# Side-chain changes in a nanobody against a Bacillales helix-turn-helix protein

Target, a helix-turn-helix protein from Bacillales: MFGLGKPRSKFGKWLDKKGIKQQWVAEKSKVSRGTISQLAIDDSRSPTYKNAVKLIKVLREIDPSIRADQFWDI

Starting nanobody (VHH): EVQLVESGGGLVQPGGSLRLSCAASGFTISSGIVAWFRQAPGKEREGVSGILQGLDVTYYADSVKGRFTISSDNAKNTVYLQMNSLRPEDTAVYYCARATPDARRITLSEAYDYWGKGTLVTVSS

In silico complex, binder last:
Amino acid sequence: MFGLGKPRSKFGKWLDKKGIKQQWVAEKSKVSRGTISQLAIDDSRSPTYKNAVKLIKVLREIDPSIRADQFWDI
Amino acid sequence: EVQLVESGGGLVQPGGSLRLSCAASGFTISSGIVAWFRQAPGKEREGVSGILQGLDVTYYADSVKGRFTISSDNAKNTVYLQMNSLRPEDTAVYYCARATPDARRITLSEAYDYWGKGTLVTVSS
């Protein structure tokens, strides 16, 4: 049994709540759109450390208190 | 070439303290992932603590939380492990290691591509 839409990870829910488009994150962070899509749908998927740094820097432009461990088990 | 040199090991009584140092060369510790592992005789190497400066995160194994503190001095390109309230079960060779940039789980030794030779810590009365 699924939820009513595409599953969302903690990272995906945070983006949705803030109204942030995945394409914008890809452009700003230089992390591929495919990687961001995978991270947005599955909590069991963690970014590489290299990608985590890039993503967190971009998210902190919106909320400076964001930490990687809010989204991922690193 | 990447190198990691541990120092500060020795013999200490239970309840005592030691500070380990990991002097790094060939990379900048502020842009990398540095961790301490340990291996006791007859046991598998296990993660102890790590510092992920790019994410402003430090982590500790449950067995050492509250007793060990990881820190860094970026000017000296050196990572430290302050070990307090030492117990006999902390006896091990302690290794400093650097993870690959492609690592996803930094608590696992497979994520680390450069290792020091280790420094022995013996906790015994």
């Amino acid at each position: 049994m699924f939820g009513l839409g595409k599953p969302r990870s903690k990272f995906g829910k945070w983006l949705d709540k803030k109204g942030i488009k995945q394409q914008w994150v890809a452009e700003k962070s230089k992390v591929s759109r495919g990687t961001i899509s995978q991270l947005a749908i599955d909590d069991s998927r963690s970014p590489t450390y290299k990608n985590a740094v890039k993503l967190i820097k971009v998210l902190r432009e919106i909320d400076p208190s964001i930490r990687a461990d809010q989204f991922w088990d690193i | 070439e990447v190198q990691l040199v541990e120092s500060g090991g020795g013999l200490v009584q239970p309840g005592g303290s030691l500070r380990l140092s990991c002097a790094a060369s060939g990379f900048t510790i502020s842009s990398g992932i540095v961790a301490w592992f340990r291996q006791a005789p007859g046991k598998e190497r296990e993660g102890v603590s790590g510092i992920l400066q790019g994410l402003d995160v430090t982590y500790y194994a449950d067995s050492v939380k509250g007793r060990f503190t990881i820190s860094s001095d970026n000017a000296k390109n050196t990572v430290y492990l302050q070990m307090n309230s030492l117990r006999p079960e902390d006896t091990a060779v302690y290794y400093c290691a650097r993870a690959t940039p492609d690592a996803r789980r930094i608590t696992l030794s497979e994520a680390y591509d450069y290792w020091g030779k280790g420094t022995l810590v013996t906790v015994s009365s």

The site combined a helical surface around target Tyr49 and Val53 with neighbouring loops. Binder Ile33, Leu52 and Leu55 lay against target Tyr49, and binder Ile106 met target Ile74. Binder Asp56, Asp102 and Arg105 formed salt bridges with target Arg60, Lys50 and Asp73, respectively.

All structures and binding effects described here were computed, not measured. Residues are numbered sequentially along each chain, without an antibody scheme. Each step altered the best binder so far, called the reference.

## 1. Proline 101 to serine and alanine 103 to tyrosine

In CDR3, Pro101 and Ala103 made backbone-to-backbone hydrogen bonds with target Lys50 and Tyr49, respectively. For this variant, binding was expected to be on par with the reference, which was retained. Ser101 bonded to both target backbones, perhaps offsetting the loss of the Ala103 bond and binder Asp102's salt bridge. Tyr103 only grazed the target.

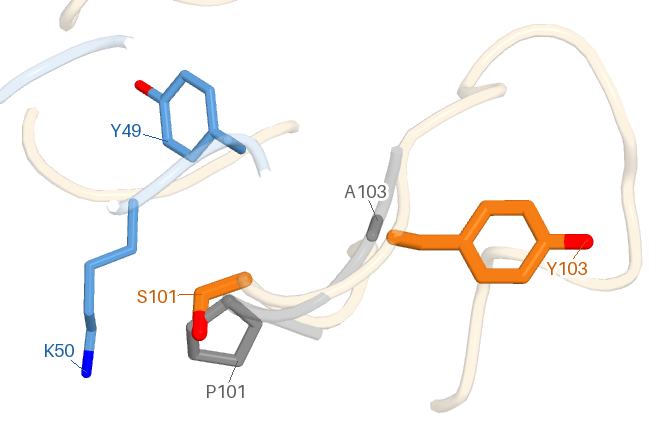
Proline 101 to serine and alanine 103 to tyrosine beside target Tyr49 and Lys50, with old side chains gray, new ones orange and target residues blue. Dashes in these pictures mark polar contacts in a single prediction; only those that persist from model to model count as bonds in the text.

## 2. Leucine 52 to aspartate and glycine 54 to lysine

Both CDR2 residues contacted target Tyr49, Leu52 by packing and Gly54 through a backbone hydrogen bond. The pair was flagged as probably binding far more loosely and was dropped. No reliable pose emerged, so contacts could not explain the result, although two new charges may have suited this largely nonpolar patch poorly.

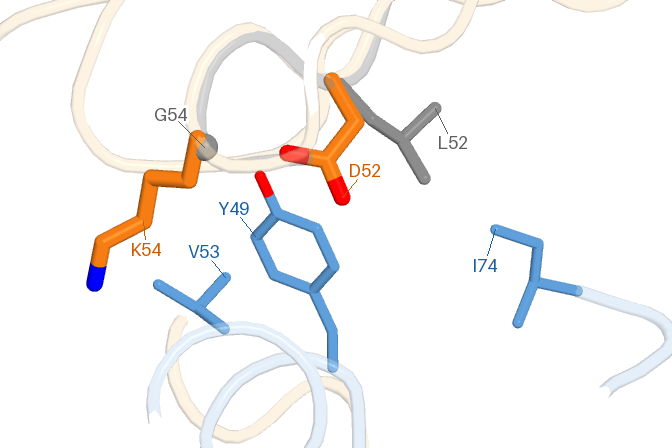
Leucine 52 to aspartate and glycine 54 to lysine, overlaid on the earlier pose, with target Tyr49, Val53 and Ile74.

## 3. Valine 57 to leucine

Val57 in CDR2 had no persistent target contact. With leucine, engagement was predicted to be enhanced, and the variant became the reference. Leu57 rested against target Asp69, suggesting that the longer side chain reached a surface valine could not.

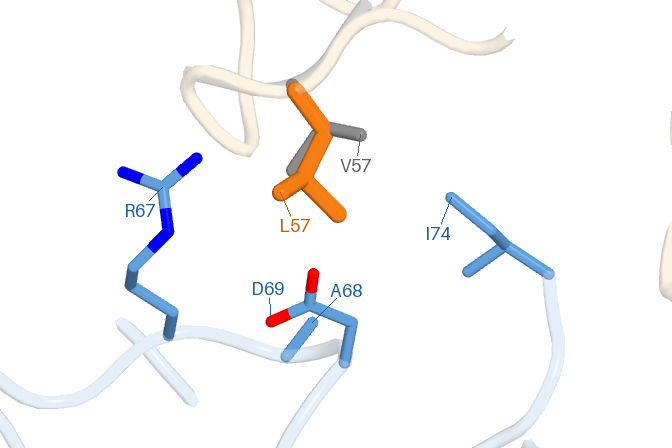
Valine 57 to leucine, with target Arg67, Ala68, Asp69 and Ile74.

## 4. Glycine 54 to leucine and alanine 111 to serine

The Gly54 backbone bonded to target Tyr49, while Ala111 in CDR3 had no stable partner. For modelled binding, the pair was beneficial, and both were kept. Leu54 packed against target Val53, although binder Leu55 left target Tyr49. Ser111 remained unengaged, making the new hydrophobic contact the likelier cause, but neither change was tested alone.

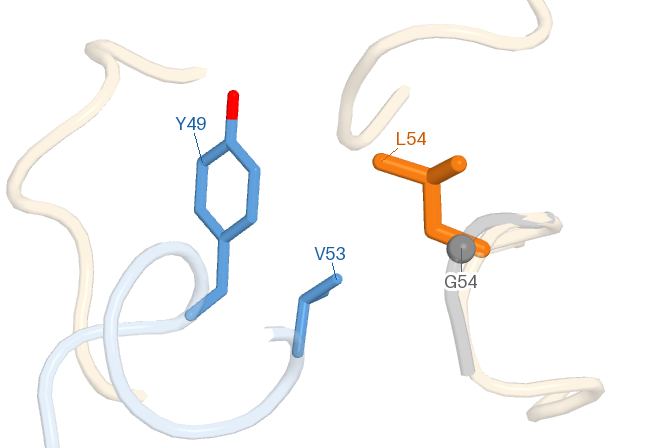
Glycine 54 to leucine, with target Tyr49 and Val53.

## 5. Isoleucine 29 to valine

Ile29 in CDR1 made no lasting contact with the target. Binding was expected to match the reference, so isoleucine stayed. Val29 also lacked a partner, which probably explained the tolerance, though binder Leu55 and Pro101 gained contacts.

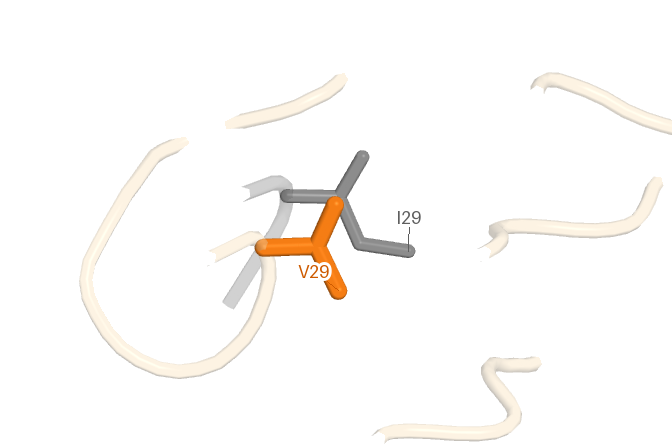
Isoleucine 29 to valine, with no target residue near enough to draw.

## 6. Leucine 57 to phenylalanine and arginine 105 to glycine

Leu57 lay against target Asp69 and Ile74, and Arg105 in CDR3 paired with target Asp73. The prediction flagged much looser binding, and both changes were discarded. Phe57 kept only the Ile74 contact, while Gly105 held none. The missing salt bridge and reduced packing could each have contributed.

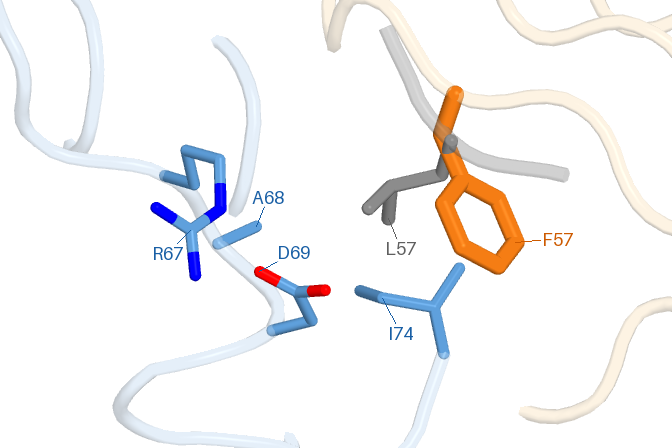
Leucine 57 to phenylalanine, with target Arg67, Ala68, Asp69 and Ile74.

## 7. Leucine 54 to threonine and aspartate 56 to leucine

Leu54 touched target Val53, while Asp56 formed a salt bridge with target Arg60 and a backbone hydrogen bond to target Arg67. With both changes, predicted engagement was severely impaired, and the reference stood. Thr54 still met Val53 and bonded through its backbone to Arg60, but Leu56 merely leaned on that arginine. Losing the charge pair was a plausible, unisolated cause.

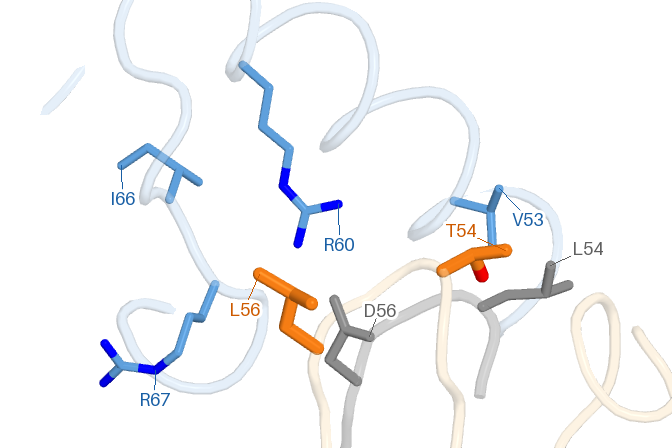
Leucine 54 to threonine and aspartate 56 to leucine, with target Val53, Arg60, Ile66 and Arg67.

## 8. Isoleucine 33 to valine

Ile33 in CDR1 sat against target Tyr49. For computed binding, shortening it was inconsequential, and the change was not adopted. Val33 still reached Tyr49, apparently well enough. Elsewhere, binder Pro101 gained contacts with target Lys50 as binder Leu57 lost target Ile74.

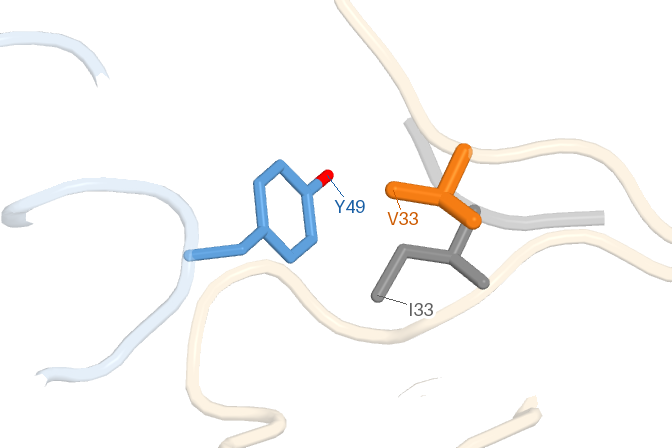
Isoleucine 33 to valine, with target Tyr49.

## 9. Leucine 57 to aspartate

Leu57 covered target Asp69 and Ile74. The aspartate variant was expected to bind far more weakly and was rejected. Asp57 gave up that packing and put a negative charge near Asp69. Together with step 3, this suggested that the position favored nonpolar reach and tolerated repulsion poorly.

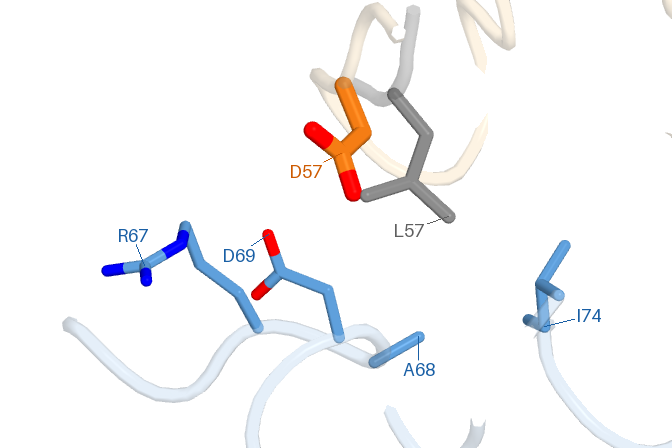
Leucine 57 to aspartate, with target Arg67, Ala68, Asp69 and Ile74.

## 10. Proline 101 to serine and alanine 103 to asparagine

In this reference, Pro101 only skimmed target Thr48 through Lys50, while Ala103 bonded to the target Tyr49 backbone. The variant was flagged as a probably much looser binder and set aside. Asn103 lost that bond and, unlike in step 1, Ser101 supplied no replacement, which may explain the different outcomes.

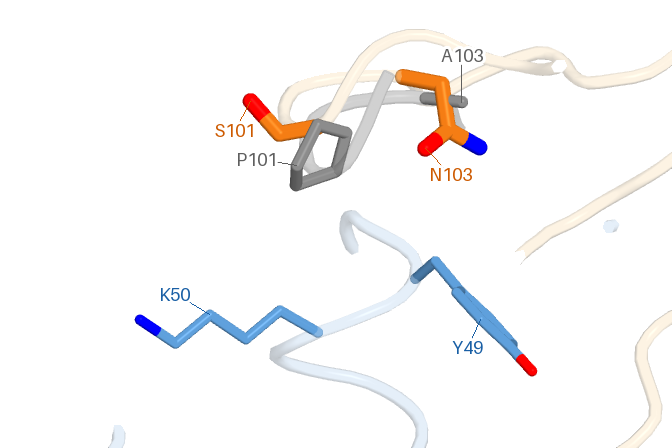
Proline 101 to serine and alanine 103 to asparagine, with target Tyr49 and Lys50.

## 11. Serine 31 to threonine and glycine 32 to serine

Both CDR1 residues lightly brushed target Tyr49. With the pair in place, engagement was predicted to be enhanced, giving a new reference. Thr31 packed against target Val53 and made a backbone hydrogen bond to target Lys50, which Ser32 also bonded. Contacts shifted in the other loops too, so the benefit may have reflected a broader adjustment of fit.

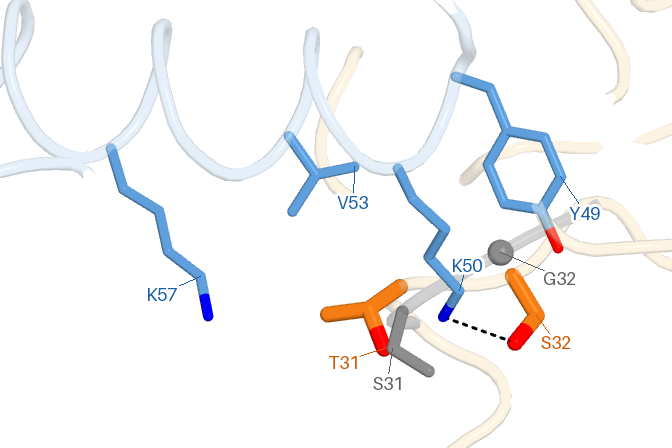
Serine 31 to threonine and glycine 32 to serine, with the old binder overlaid on the new pose beside target Tyr49, Lys50, Val53 and Lys57.

## 12. Threonine 100 to serine and aspartate 102 to glutamate

In CDR3, Thr100 and Asp102 made only glancing contact with target Tyr49 and Thr48, respectively. For predicted binding, the pair was very harmful and was not kept. The replacements were equally peripheral, so their own contacts did not explain the result. Lost contacts at binder Thr31 and Ala103 hinted at an indirect effect on loop placement.

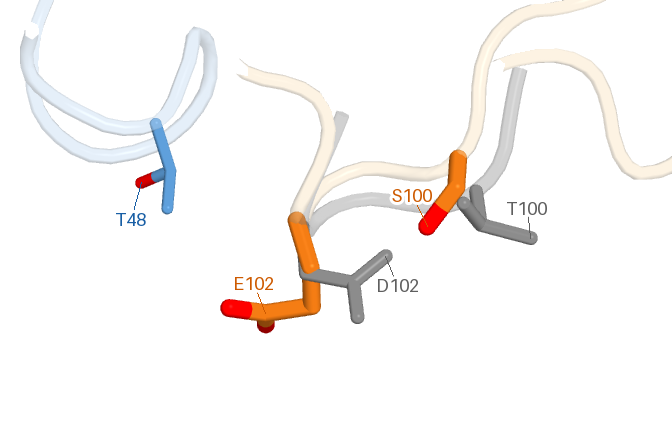
Threonine 100 to serine and aspartate 102 to glutamate, with target Thr48.

## 13. Aspartate 102 to glycine and arginine 105 to methionine

Asp102 grazed target Thr48, whereas Arg105 packed against target Asp73 and Ile74 and formed a salt bridge with the former. Binding was expected to be far weaker, leaving the reference unchanged. Gly102 stayed marginal, Met105 disengaged, and binder Thr31 and Arg104 lost contacts. As in step 6, removing the arginine was a likely cause, confounded by a second change.

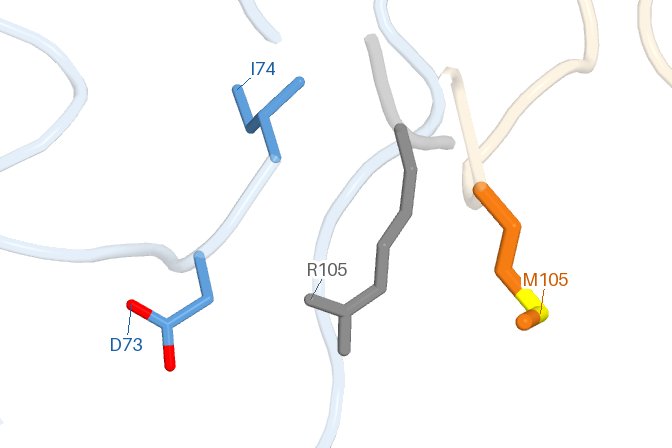
Arginine 105 to methionine, with target Asp73 and Ile74.

## 14. Isoleucine 29 to valine and isoleucine 106 to tyrosine

Ile29 had no regular partner, and Ile106 in CDR3 met target Ile74. The combination was flagged for much looser predicted binding and abandoned. Tyr106 kept the packing and bonded to the Ile74 backbone, but binder Arg105 lost target Asp73, and binder Thr31 lost its bond to target Lys50. Since Val29 had been neutral earlier, the larger ring may have disturbed its neighbour in this setting.

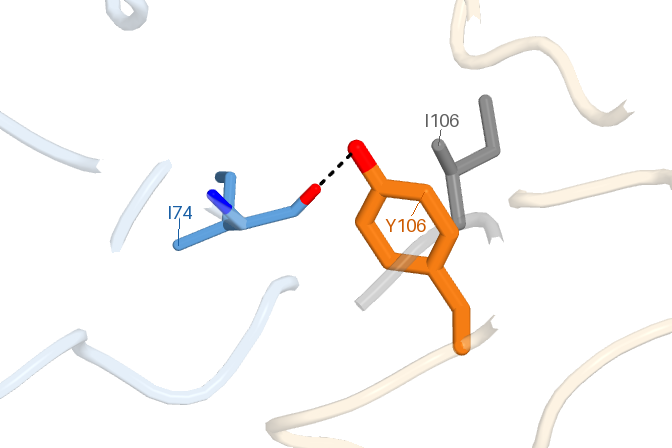
Isoleucine 106 to tyrosine, with target Ile74.

## 15. Leucine 52 to isoleucine and isoleucine 106 to tyrosine

Leu52 contacted target Tyr49 and Val53, and Ile106 contacted target Ile74. With these changes, modelled engagement was enhanced, and both were carried forward. Ile52 kept only Tyr49, while Tyr106 spanned Tyr49 and Ile74. Binder Thr31 and Leu55 also engaged target Tyr49, with Thr31 giving up its previous contacts. The contrast with step 14 suggested that Ile52 helped accommodate the ring, although neither change was isolated.

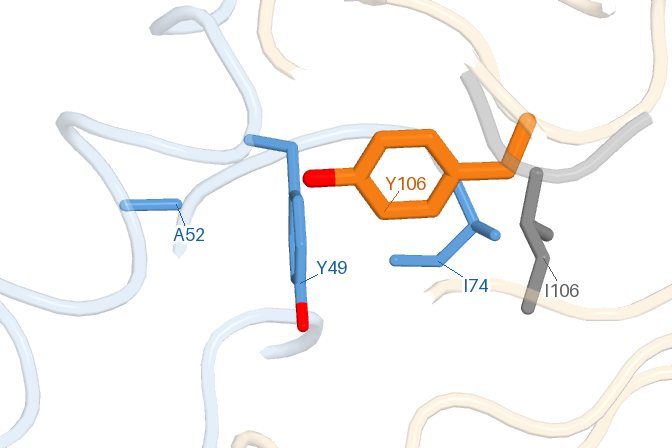
Isoleucine 106 to tyrosine, with target Tyr49, Ala52 and Ile74.

## 16. Leucine 54 to glycine and arginine 104 to glutamate

Leu54 rested on target Val53. Arg104 in CDR3 bonded to the target Ser46 backbone and touched target Thr48, despite lying near the like-charged target Arg45. For computed binding, the pair was very harmful and was rejected. Gly54 scarcely reached the target, Glu104 kept only Thr48, and binder Arg105 lost its bond to the target Ile74 backbone. These losses probably outweighed any relief of repulsion.

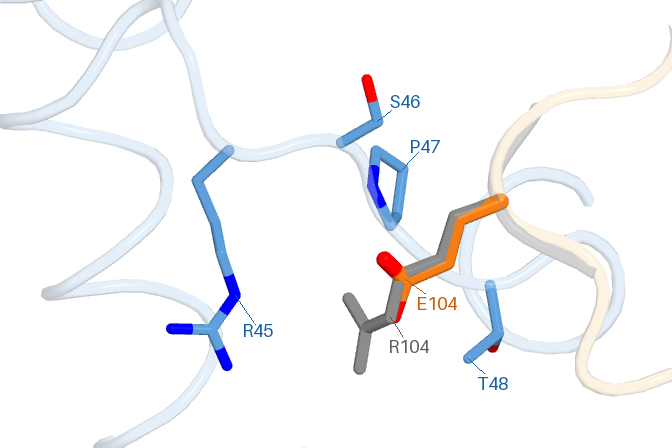
Arginine 104 to glutamate, with target Arg45, Ser46, Pro47 and Thr48.

## Final design and target preferences

The best design combined the changes from steps 3, 4, 11 and 15: EVQLVESGGGLVQPGGSLRLSCAASGFTISTSIVAWFRQAPGKEREGVSGIIQLLDLTYYADSVKGRFTISSDNAKNTVYLQMNSLRPEDTAVYYCARATPDARRYTLSESYDYWGKGTLVTVSS

It carried Thr31, Ser32, Ile52, Leu54, Leu57, Tyr106 and Ser111, and was predicted to bind far better than the starting nanobody, with a confidently modelled interface.

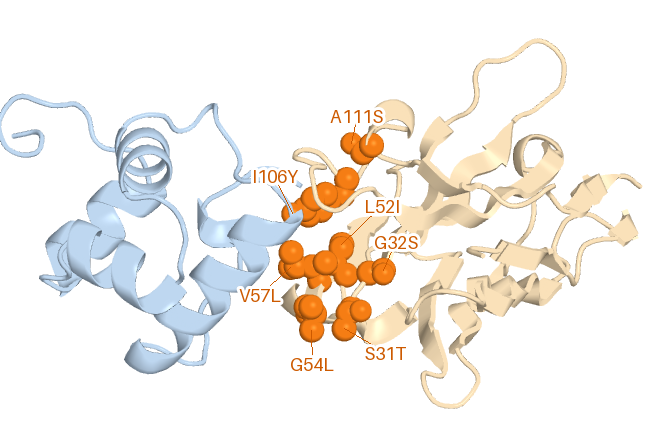
The final complex, with the target pale blue, the binder pale orange and side chains differing from the start as orange spheres.

The predictions favored aliphatic side chains at binder positions 33, 52, 54 and 55 over target Tyr49 and Val53, and leucine at 57 against target Asp69 and Ile74. Tyrosine at binder position 106 was favored when paired with Ile52. Around this core, they favored small hydroxyl-bearing residues at 31 and 32, binder Asp56 facing target Arg60, binder Arg104 and Arg105 along the target loops, and CDR3 backbone bonds to target Tyr49 and Lys50.

The clearest feature to avoid was a negative charge at binder position 57. On the less certain evidence of paired changes, the predictions also disfavored charges at 52 and 54, loss of Asp56 or either CDR3 arginine at 104 and 105, replacement of Asp102, and loss of the backbone bond at 103 without a substitute.